# Redesigning a nanobody against a PRC-barrel domain containing protein

Target, PRC-barrel domain containing protein: MTVTFTDDDEGKVVVDASGNTLGLVTQIEGDTAYVDPDPSLTETIKADMGWADTESDEYTVDETAVETKASEKLHLRGNL

Starting nanobody, numbered straight along its chain: EVQLVESGGGLVQAGGSLRLSCVASGITISDNVMAWYRQPPGNERDWVATIEDDLTGYADSVKGRFTVSRDNAKNTLYLQMNSLEPEDTATYYCWDKTNKIWGQGTLVTVSS

Predicted complex (target, then binder):
């Protein structure tokens, strides 16, 4: 079942399937969450996330990438 | 009893600064996802900022002007608000996202 984003998901921490912190949701727009990535992420991890360098620094997660929502976190699927 | 108590609100001129505090009791906030929200008069409560450990994030409308921080020894969450605008007028709430606990709010009024 695909999760549905609402404005209440703003400010949630994004974690991968292993529980590693990936970043923080700054805006929800439709079915897309905009994420400020954790500054400690390596470039390899960012590339695996599809967050490889862009001119706008827009890092996003869509609803289909989310396994579950908790009150404070979005838990991503293991095969982004 | 678990409480979050905000303080530091008041009347301030546009361009001014305020620092809000949120003191927690009955819980320890050091490992929690903590947030600031605000509710402008007659509007819905809007997300302002979140902090977990050293990770912080801000709504676009406040980025660069507001800074969230916390002092774990004092079990206190802070919001430093600079370059305040009339649009920042709202009741500001502390929110423990992990435990789903709201504070009572502190009113900030920014006048031109």
């Amino acid at each position: 079942m695909t999760v549905t984003f609402t404005d209440d998901d703003e400010g949630k921490v994004v974690v991968d399937a292993s529980g590693n912190t990936l970043g923080l949701v700054t805006q929800i727009e439709g079915d897309t969450a905009y994420v400020d990535p954790d500054p400690s992420l390596t470039e390899t991890i960012k590339a695996d996330m599809g967050w490889a360098d862009t001119e706008s620094d827009e890092y996003t997660v869509d609803e289909t990438a989310v396994e579950t929502k908790a009150s404070e976190k979005l838990h991503l699927r293991g095969n982004l | 009893e678990v409480q979050l108590v905000e303080s530091g609100g008041g009347l301030v001129q546009a361009g001014g600064s305020l620092r809000l505090s949120c003191v927690a009791s009955g819980i320890t906030i050091s490992d929690n996802v903590m947030a600031w929200y605000r509710q402008p008069p007659g509007n819905e409560r809007d997300w302002v900022a979140t902090i977990e450990d050293d990770l912080t994030g801000y709504a676009d409308s406040v980025k660069g002007r507001f800074t969230v921080s916390r002092d774990n020894a004092k079990n206190t969450l802070y919001l430093q608000m600079n370059s305040l605008e009339p649009e920042d007028t709202a009741t500001y709430y502390c929110w423990d996202k992990t435990n789903k606990i709201w504070g009572q709010g502190t009113l900030v009024t920014v006048s031109s």

Both the structures and the binding outcomes in this talk were computed, with a model judging each interface, and nothing was measured at the bench.

## CDR2's far end and the CDR3 loop

The first mutant was T56S+T98N, built on the starting nanobody, which served as the reference. T56 sat in CDR2 and made only slight contact with the target's L24. T98, in CDR3, brushed the target's S71 and E72. The model suggested that the pair left affinity for the target far lower than before, so the reference stood. It could not place this mutant reliably, so there were no new contacts to read. Serine lacks threonine's methyl group and asparagine is a larger amide, but which replacement did the harm was left open.

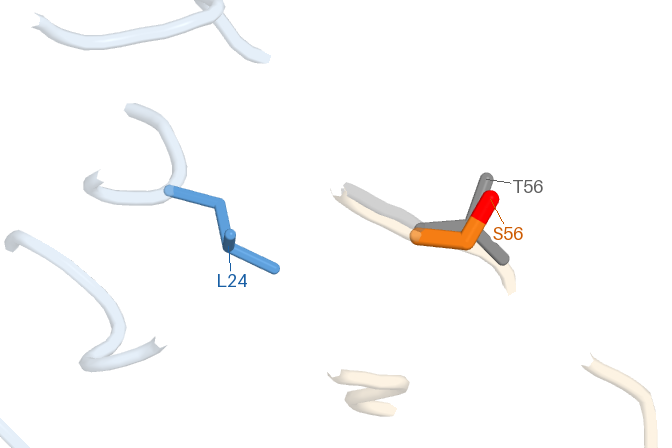
Close-up of T56S laid onto the earlier pose, with the old side chain in gray, the new one in orange and target residue L24 in blue. These views use one predicted model apiece and draw its polar contacts as dashes; some don't hold up in repeat predictions, and the text doesn't count them.

The next mutant was A59G+T98A. A59, late in CDR2, lightly touched the target's T26, while T98 again lay against S71 and E72. The likely effect, by prediction, was that binding became much weaker, and the reference was kept. Once more the model gave no dependable placement. Both replacements trimmed the side chain, and glycine also makes a backbone more flexible, which may have loosened CDR2. The two effects could not be separated.

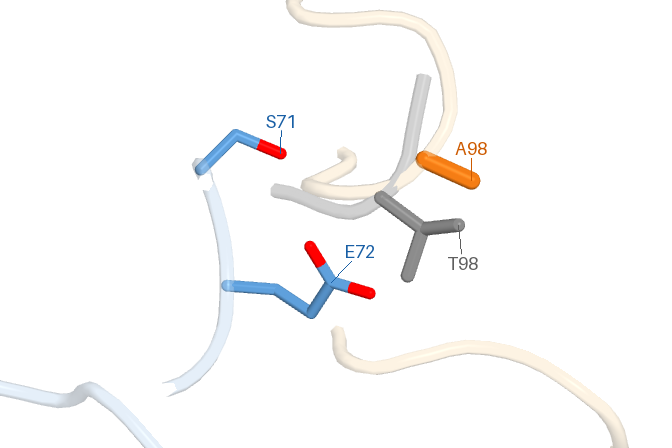
Close-up of T98A laid onto the earlier pose, with target residues S71 and E72.

Position 59 came up again in A59P, a single replacement. In the reference, A59 had just that light touch on the target's T26. With A59P on the binder, predicted binding was up against the reference, and this mutant became the new reference. The contact with T26 looked the same as before, so touch alone did not explain the gain. Proline is the most rigid residue, and a stiffer CDR2 is a plausible reason.

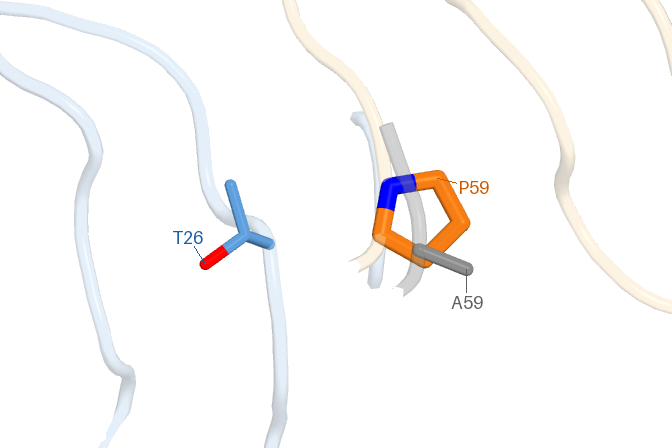
Close-up of A59P, with target residue T26.

Y58F+K97M was then built on the A59P design. Y58 was another CDR2 residue with a slight contact to the target's T26, and K97 in CDR3 lay against the target's E72. Our calculations indicated that the pair favored complex formation with the target, and it was carried forward. F58 touched T26 no more than Y58 had. M97, however, lay against G11, K12 and E72, and its backbone hydrogen-bonded to S71. Methionine is uncharged and flexible, so it could rest beside K12 without the repulsion a lysine would feel. That may be the reason, although Y58F was never tested apart from it.

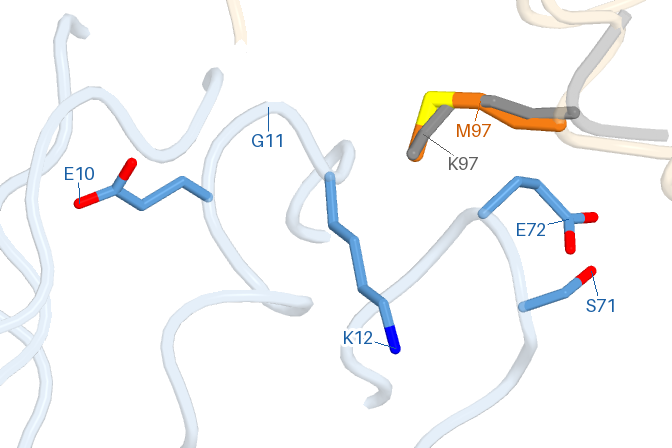
Close-up of K97M, with target residues E10, G11, K12, S71 and E72.

## Along CDR2, from 52 to 58

T56I returned to position 56, this time alone. T56 was still only grazing the target's L24. In the model's estimate, variant T56I behaved as a compromised binder, a plain loss, and the reference stayed as it was. I56 also no more than grazed L24, so the contacts did not account for the drop. Isoleucine is bulkier than threonine and has no hydroxyl, and a greasy side chain with little to cover may simply have been out of place there.

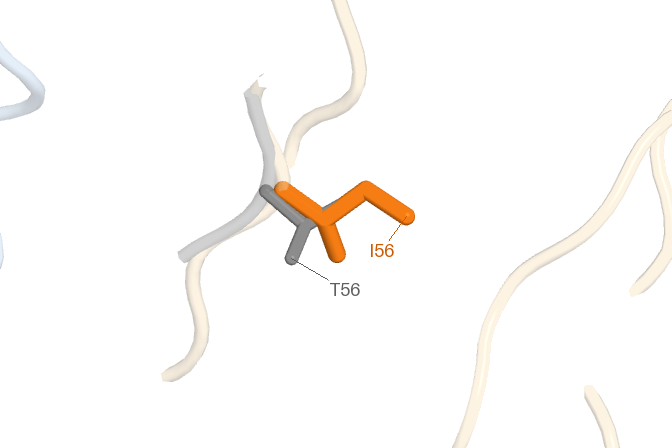
Close-up of T56I, where no target residue is close enough to be drawn.

L55S changed the neighboring CDR2 residue. L55 had been packed against the target's G23, L24 and D38. The model suggested that this replacement left affinity far lower than before, and it was dropped. The mutant had no trustworthy placement, so its contacts are unknown. The likely reason is plain enough: serine is small and polar, and it could not replace the greasy surface that leucine had offered L24.

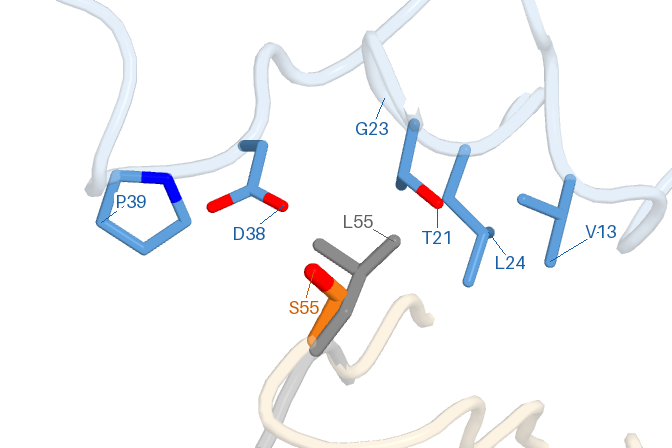
Close-up of L55S laid onto the earlier pose, with target residues V13, T21, G23, L24, D38 and P39.

E52Y+G57A changed two more CDR2 positions. E52 had rested on the target's V13 and formed a salt bridge with the target's K73, while G57 barely met L24. The likely effect, according to the model, was that binding became stronger, and this mutant became the reference. Y52 kept its packing on V13 but gave up the salt bridge, and A57 now packed on L24. Elsewhere, W47 lost its packing on L24, L55 its contact with G23, and K63 its salt bridge with D36. The gain came despite those losses, perhaps because the new side chains offered more nonpolar surface. The pair did not show how much each contributed.

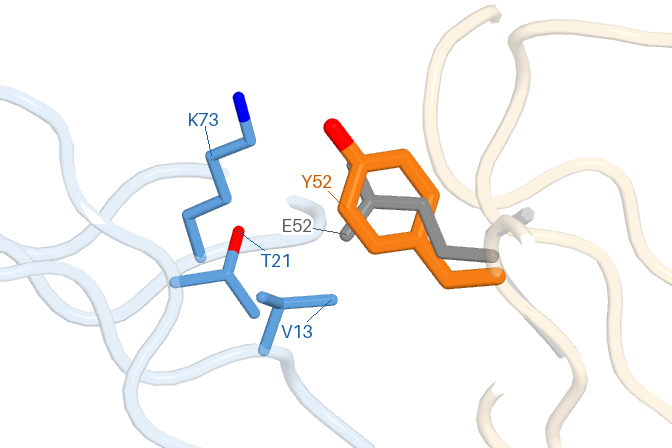
Close-up of E52Y, with target residues V13, T21 and K73.

A57G+F58Y put back two earlier residues. A57 had been packed on the target's L24, and F58 lightly touched T26. With A57G+F58Y on the binder, predicted binding was down against the reference, so neither was kept. G57 fell back to a faint contact with L24, and Y58 met T26 much as F58 had. L55 regained G23, and K63 regained its salt bridge with D36, yet the balance was still unfavorable. Losing alanine's methyl group against L24 is one likely cause, though the returned tyrosine may have shared in it.

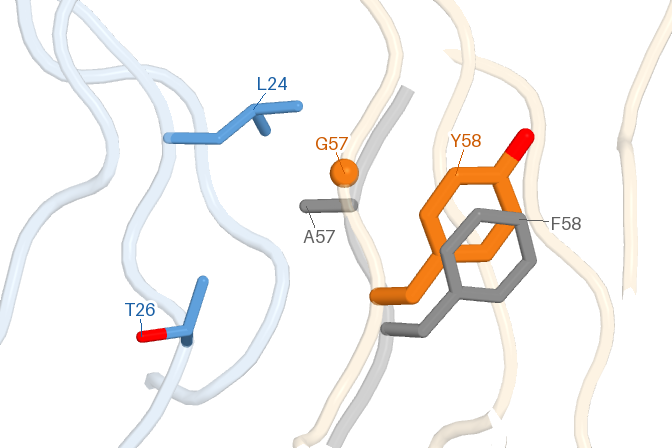
Close-up of A57G+F58Y, with target residues L24 and T26.

## CDR1 and its CDR3 neighbor

V33Q+A57G brought CDR1 into play. V33 packed on the target's V13 and E72, and A57 packed on L24. Our calculations indicated that the pair strongly disfavored complex formation with the target, and the reference was unchanged. Q33 still lay against V13 and E72, and its side chain even gained a hydrogen bond to the backbone of E72. W47, L55 and K63 recovered contacts with L24, G23 and D36, while M97 lost G11. A polar amide in place of valine against V13 may have cost more than the new bond returned. A57G was part of the mutant too, so the blame stayed shared.

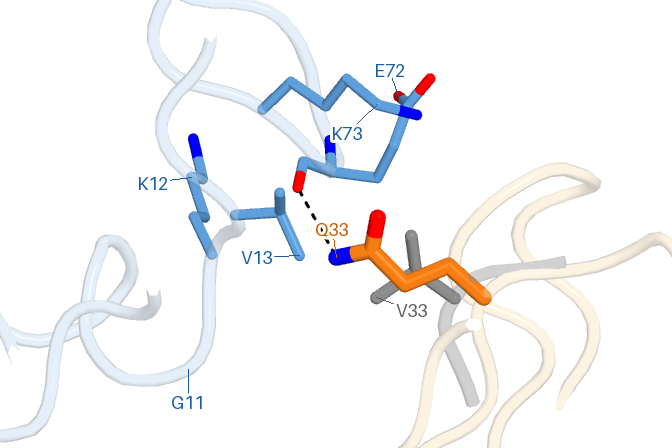
Close-up of V33Q, with target residues G11, K12, V13, E72 and K73.

T98S was a single replacement in CDR3. T98 still made slight contact with the target's S71 and E72. By prediction, variant T98S behaved as a binder about equivalent to the reference, which was therefore retained. S98 touched the same two residues just as lightly. Serine keeps threonine's hydroxyl and small size, losing only a methyl group, and that likeness probably explains why so little changed.

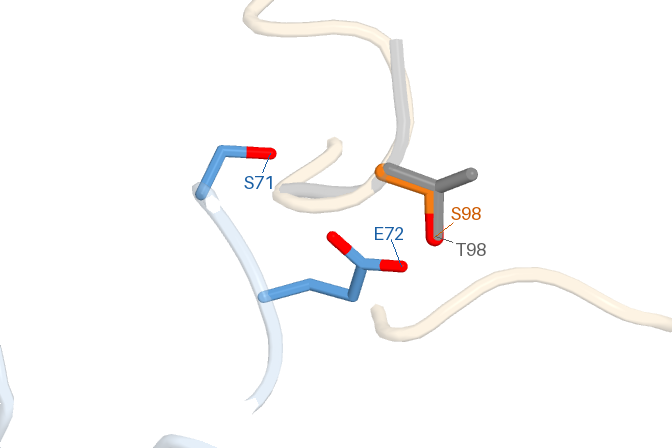
Close-up of T98S, with target residues S71 and E72.

## CDR2 against G11, V13 and L24

T50D+Y52S altered two CDR2 residues. The side chain of T50 hydrogen-bonded to the backbone of the target's G11, and the residue also packed on G11 and L24. Y52 packed on V13. The model suggested that this pair left affinity far lower than before, and the reference held. No reliable placement came out of it. Aspartate would bring a negative charge to a spot where a small neutral residue had fitted, and serine would offer V13 very little surface. Either could have been enough.

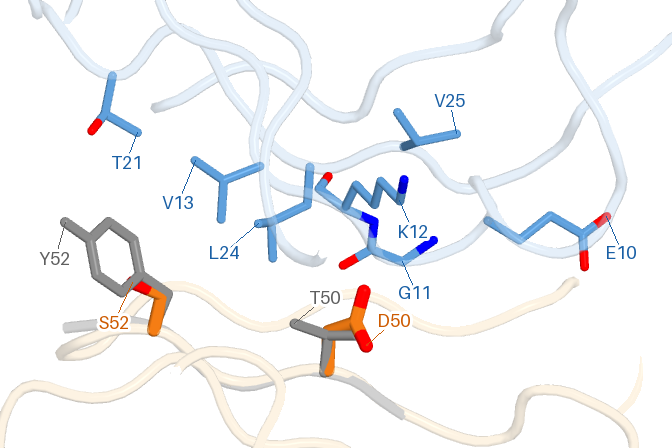
Close-up of T50D+Y52S laid onto the earlier pose, with target residues E10, G11, K12, V13, T21, L24 and V25.

L55F+T56I came next. L55 packed on the target's L24 and D38, and T56 only skimmed L24 and D36. The likely effect, in the model's view, was that binding became much weaker, and the mutant was set aside. F55 kept L24 and D38 and added T21, while I56 touched what T56 had. More contact had come with a worse prediction, so the contacts did not explain the result. Phenylalanine's rigid ring may have fitted poorly, and T56I had already been unfavorable alone in an earlier reference.

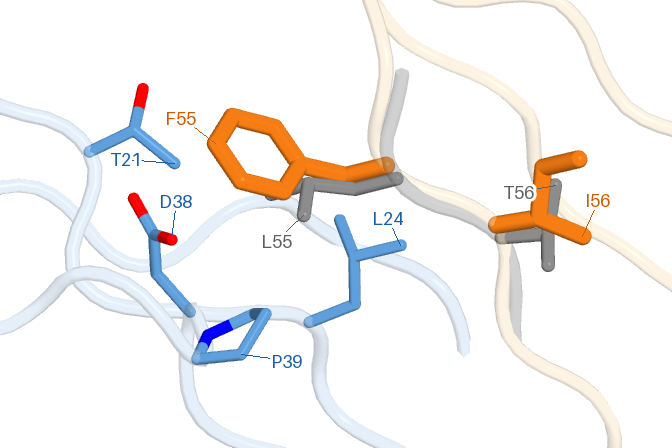
Close-up of L55F+T56I, with target residues T21, L24, D38 and P39.

L55Y+T98V paired the same CDR2 position with CDR3. L55 lay on the target's L24 and D38, and T98 lightly touched S71 and E72. With L55Y+T98V on the binder, predicted binding was far down against the reference, which stayed in place. Y55 reached T21 as well as L24 and D38, and it hydrogen-bonded to D38. V98 packed on E72. Again, added contacts did not bring a better prediction. Greasy valine beside a charged glutamate is a poor match and may have contributed, but the pair left the cause unsettled.

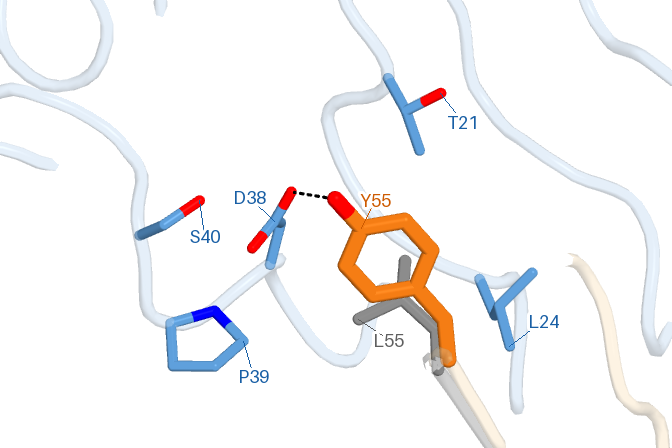
Close-up of L55Y, with target residues T21, L24, D38, P39 and S40.

## Between CDR2 and CDR3

Y52K+T98V touched both loops. Y52 packed on the target's V13, and T98 had its usual faint contact with S71 and E72. Our calculations indicated that the pair strongly disfavored complex formation with the target, so it was not adopted. The model could not settle on a placement. Lysine would bring a positive charge to the place from which E52 had once paired with the target's K73, so repulsion is a reasonable guess. T98V may have added to the harm.

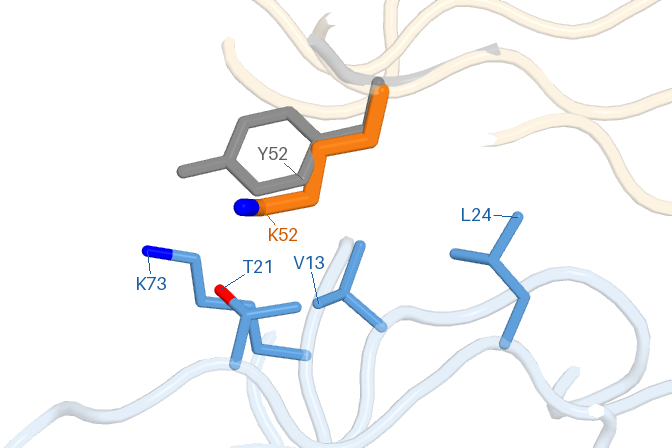
Close-up of Y52K laid onto the earlier pose, with target residues V13, T21, L24 and K73.

T50R+L55V stayed within CDR2. T50 held the backbone of the target's G11 through its side chain and packed on G11 and L24, while L55 packed on L24 and D38. Variant T50R+L55V behaved, in the calculations, as a badly compromised binder, and the reference survived. No new contacts could be trusted. Arginine is long and charged where threonine was compact and neutral, which probably suited the site badly. Valine is also shorter than leucine, so its share remained unknown.

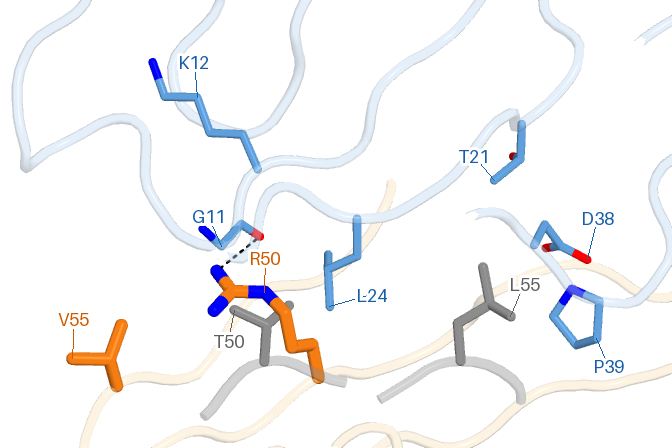
Close-up of T50R+L55V, with target residues G11, K12, T21, L24, D38 and P39.

M97H+T98Y changed adjacent CDR3 residues. M97 packed on the target's G11, K12 and E72, with its backbone hydrogen-bonded to S71, and T98 brushed S71 and E72. The model suggested that this pair left affinity far lower than before, and the reference was kept. It offered no dependable placement. Histidine is more polar and less flexible than methionine, and tyrosine is much larger than threonine. Either change could have disturbed the loop.

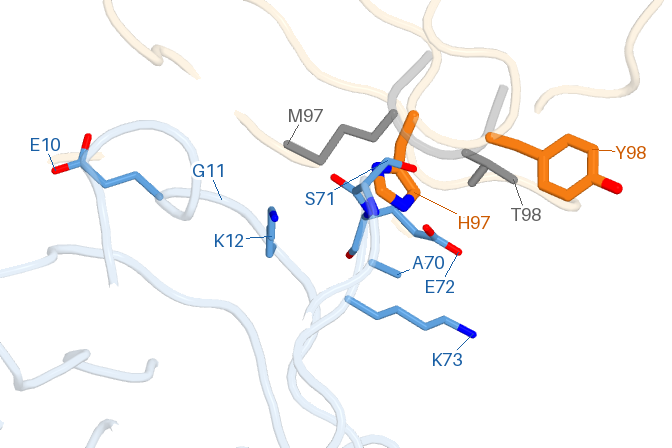
Close-up of M97H+T98Y laid onto the earlier pose, with target residues E10, G11, K12, A70, S71, E72 and K73.

## The whole interface

The best design overall was therefore the one carrying E52Y, G57A, Y58F, A59P and K97M. It was predicted to bind far better than the starting nanobody, and the model placed it with confidence.

Final nanobody: EVQLVESGGGLVQAGGSLRLSCVASGITISDNVMAWYRQPPGNERDWVATIYDDLTAFPDSVKGRFTVSRDNAKNTLYLQMNSLEPEDTATYYCWDMTNKIWGQGTLVTVSS

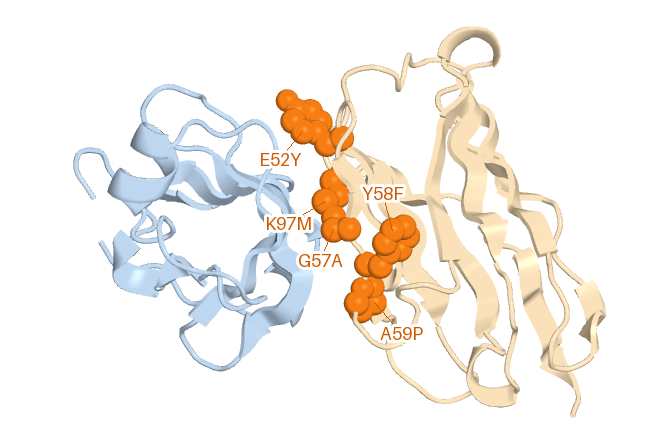
The whole final complex, with the target in pale blue, the binder in pale orange and the side chains that differ from the start as orange spheres.

## What this target wants from a binder

The predictions favored a mostly nonpolar surface across the target's G11, V13 and L24. On the binder, position 55 called for leucine: serine alone was far worse, and phenylalanine, tyrosine and valine all failed in company. Position 50 favored a small, neutral residue that can hydrogen-bond to the backbone of G11, as threonine does, and the charged replacements there did badly, though always with a partner.

Valine at 33 and tyrosine at 52 both covered V13, and polar or charged replacements there went with large predicted losses. Alanine at 57 was favored over glycine for its packing on L24, although that evidence came only from pairs. Methionine at 97 suited the ground between G11, K12 and E72.

Some positions mattered beyond their contacts. Proline at 59 was favored on its own, and threonine at 56 was better left alone. At 98, threonine and serine were nearly interchangeable, while larger or greasier residues appeared only in losing pairs.

The predictions advised against new charge in the middle of CDR2, and against judging a replacement by its contact list. Two larger side chains at 55 touched more of the target and still came with much worse predictions.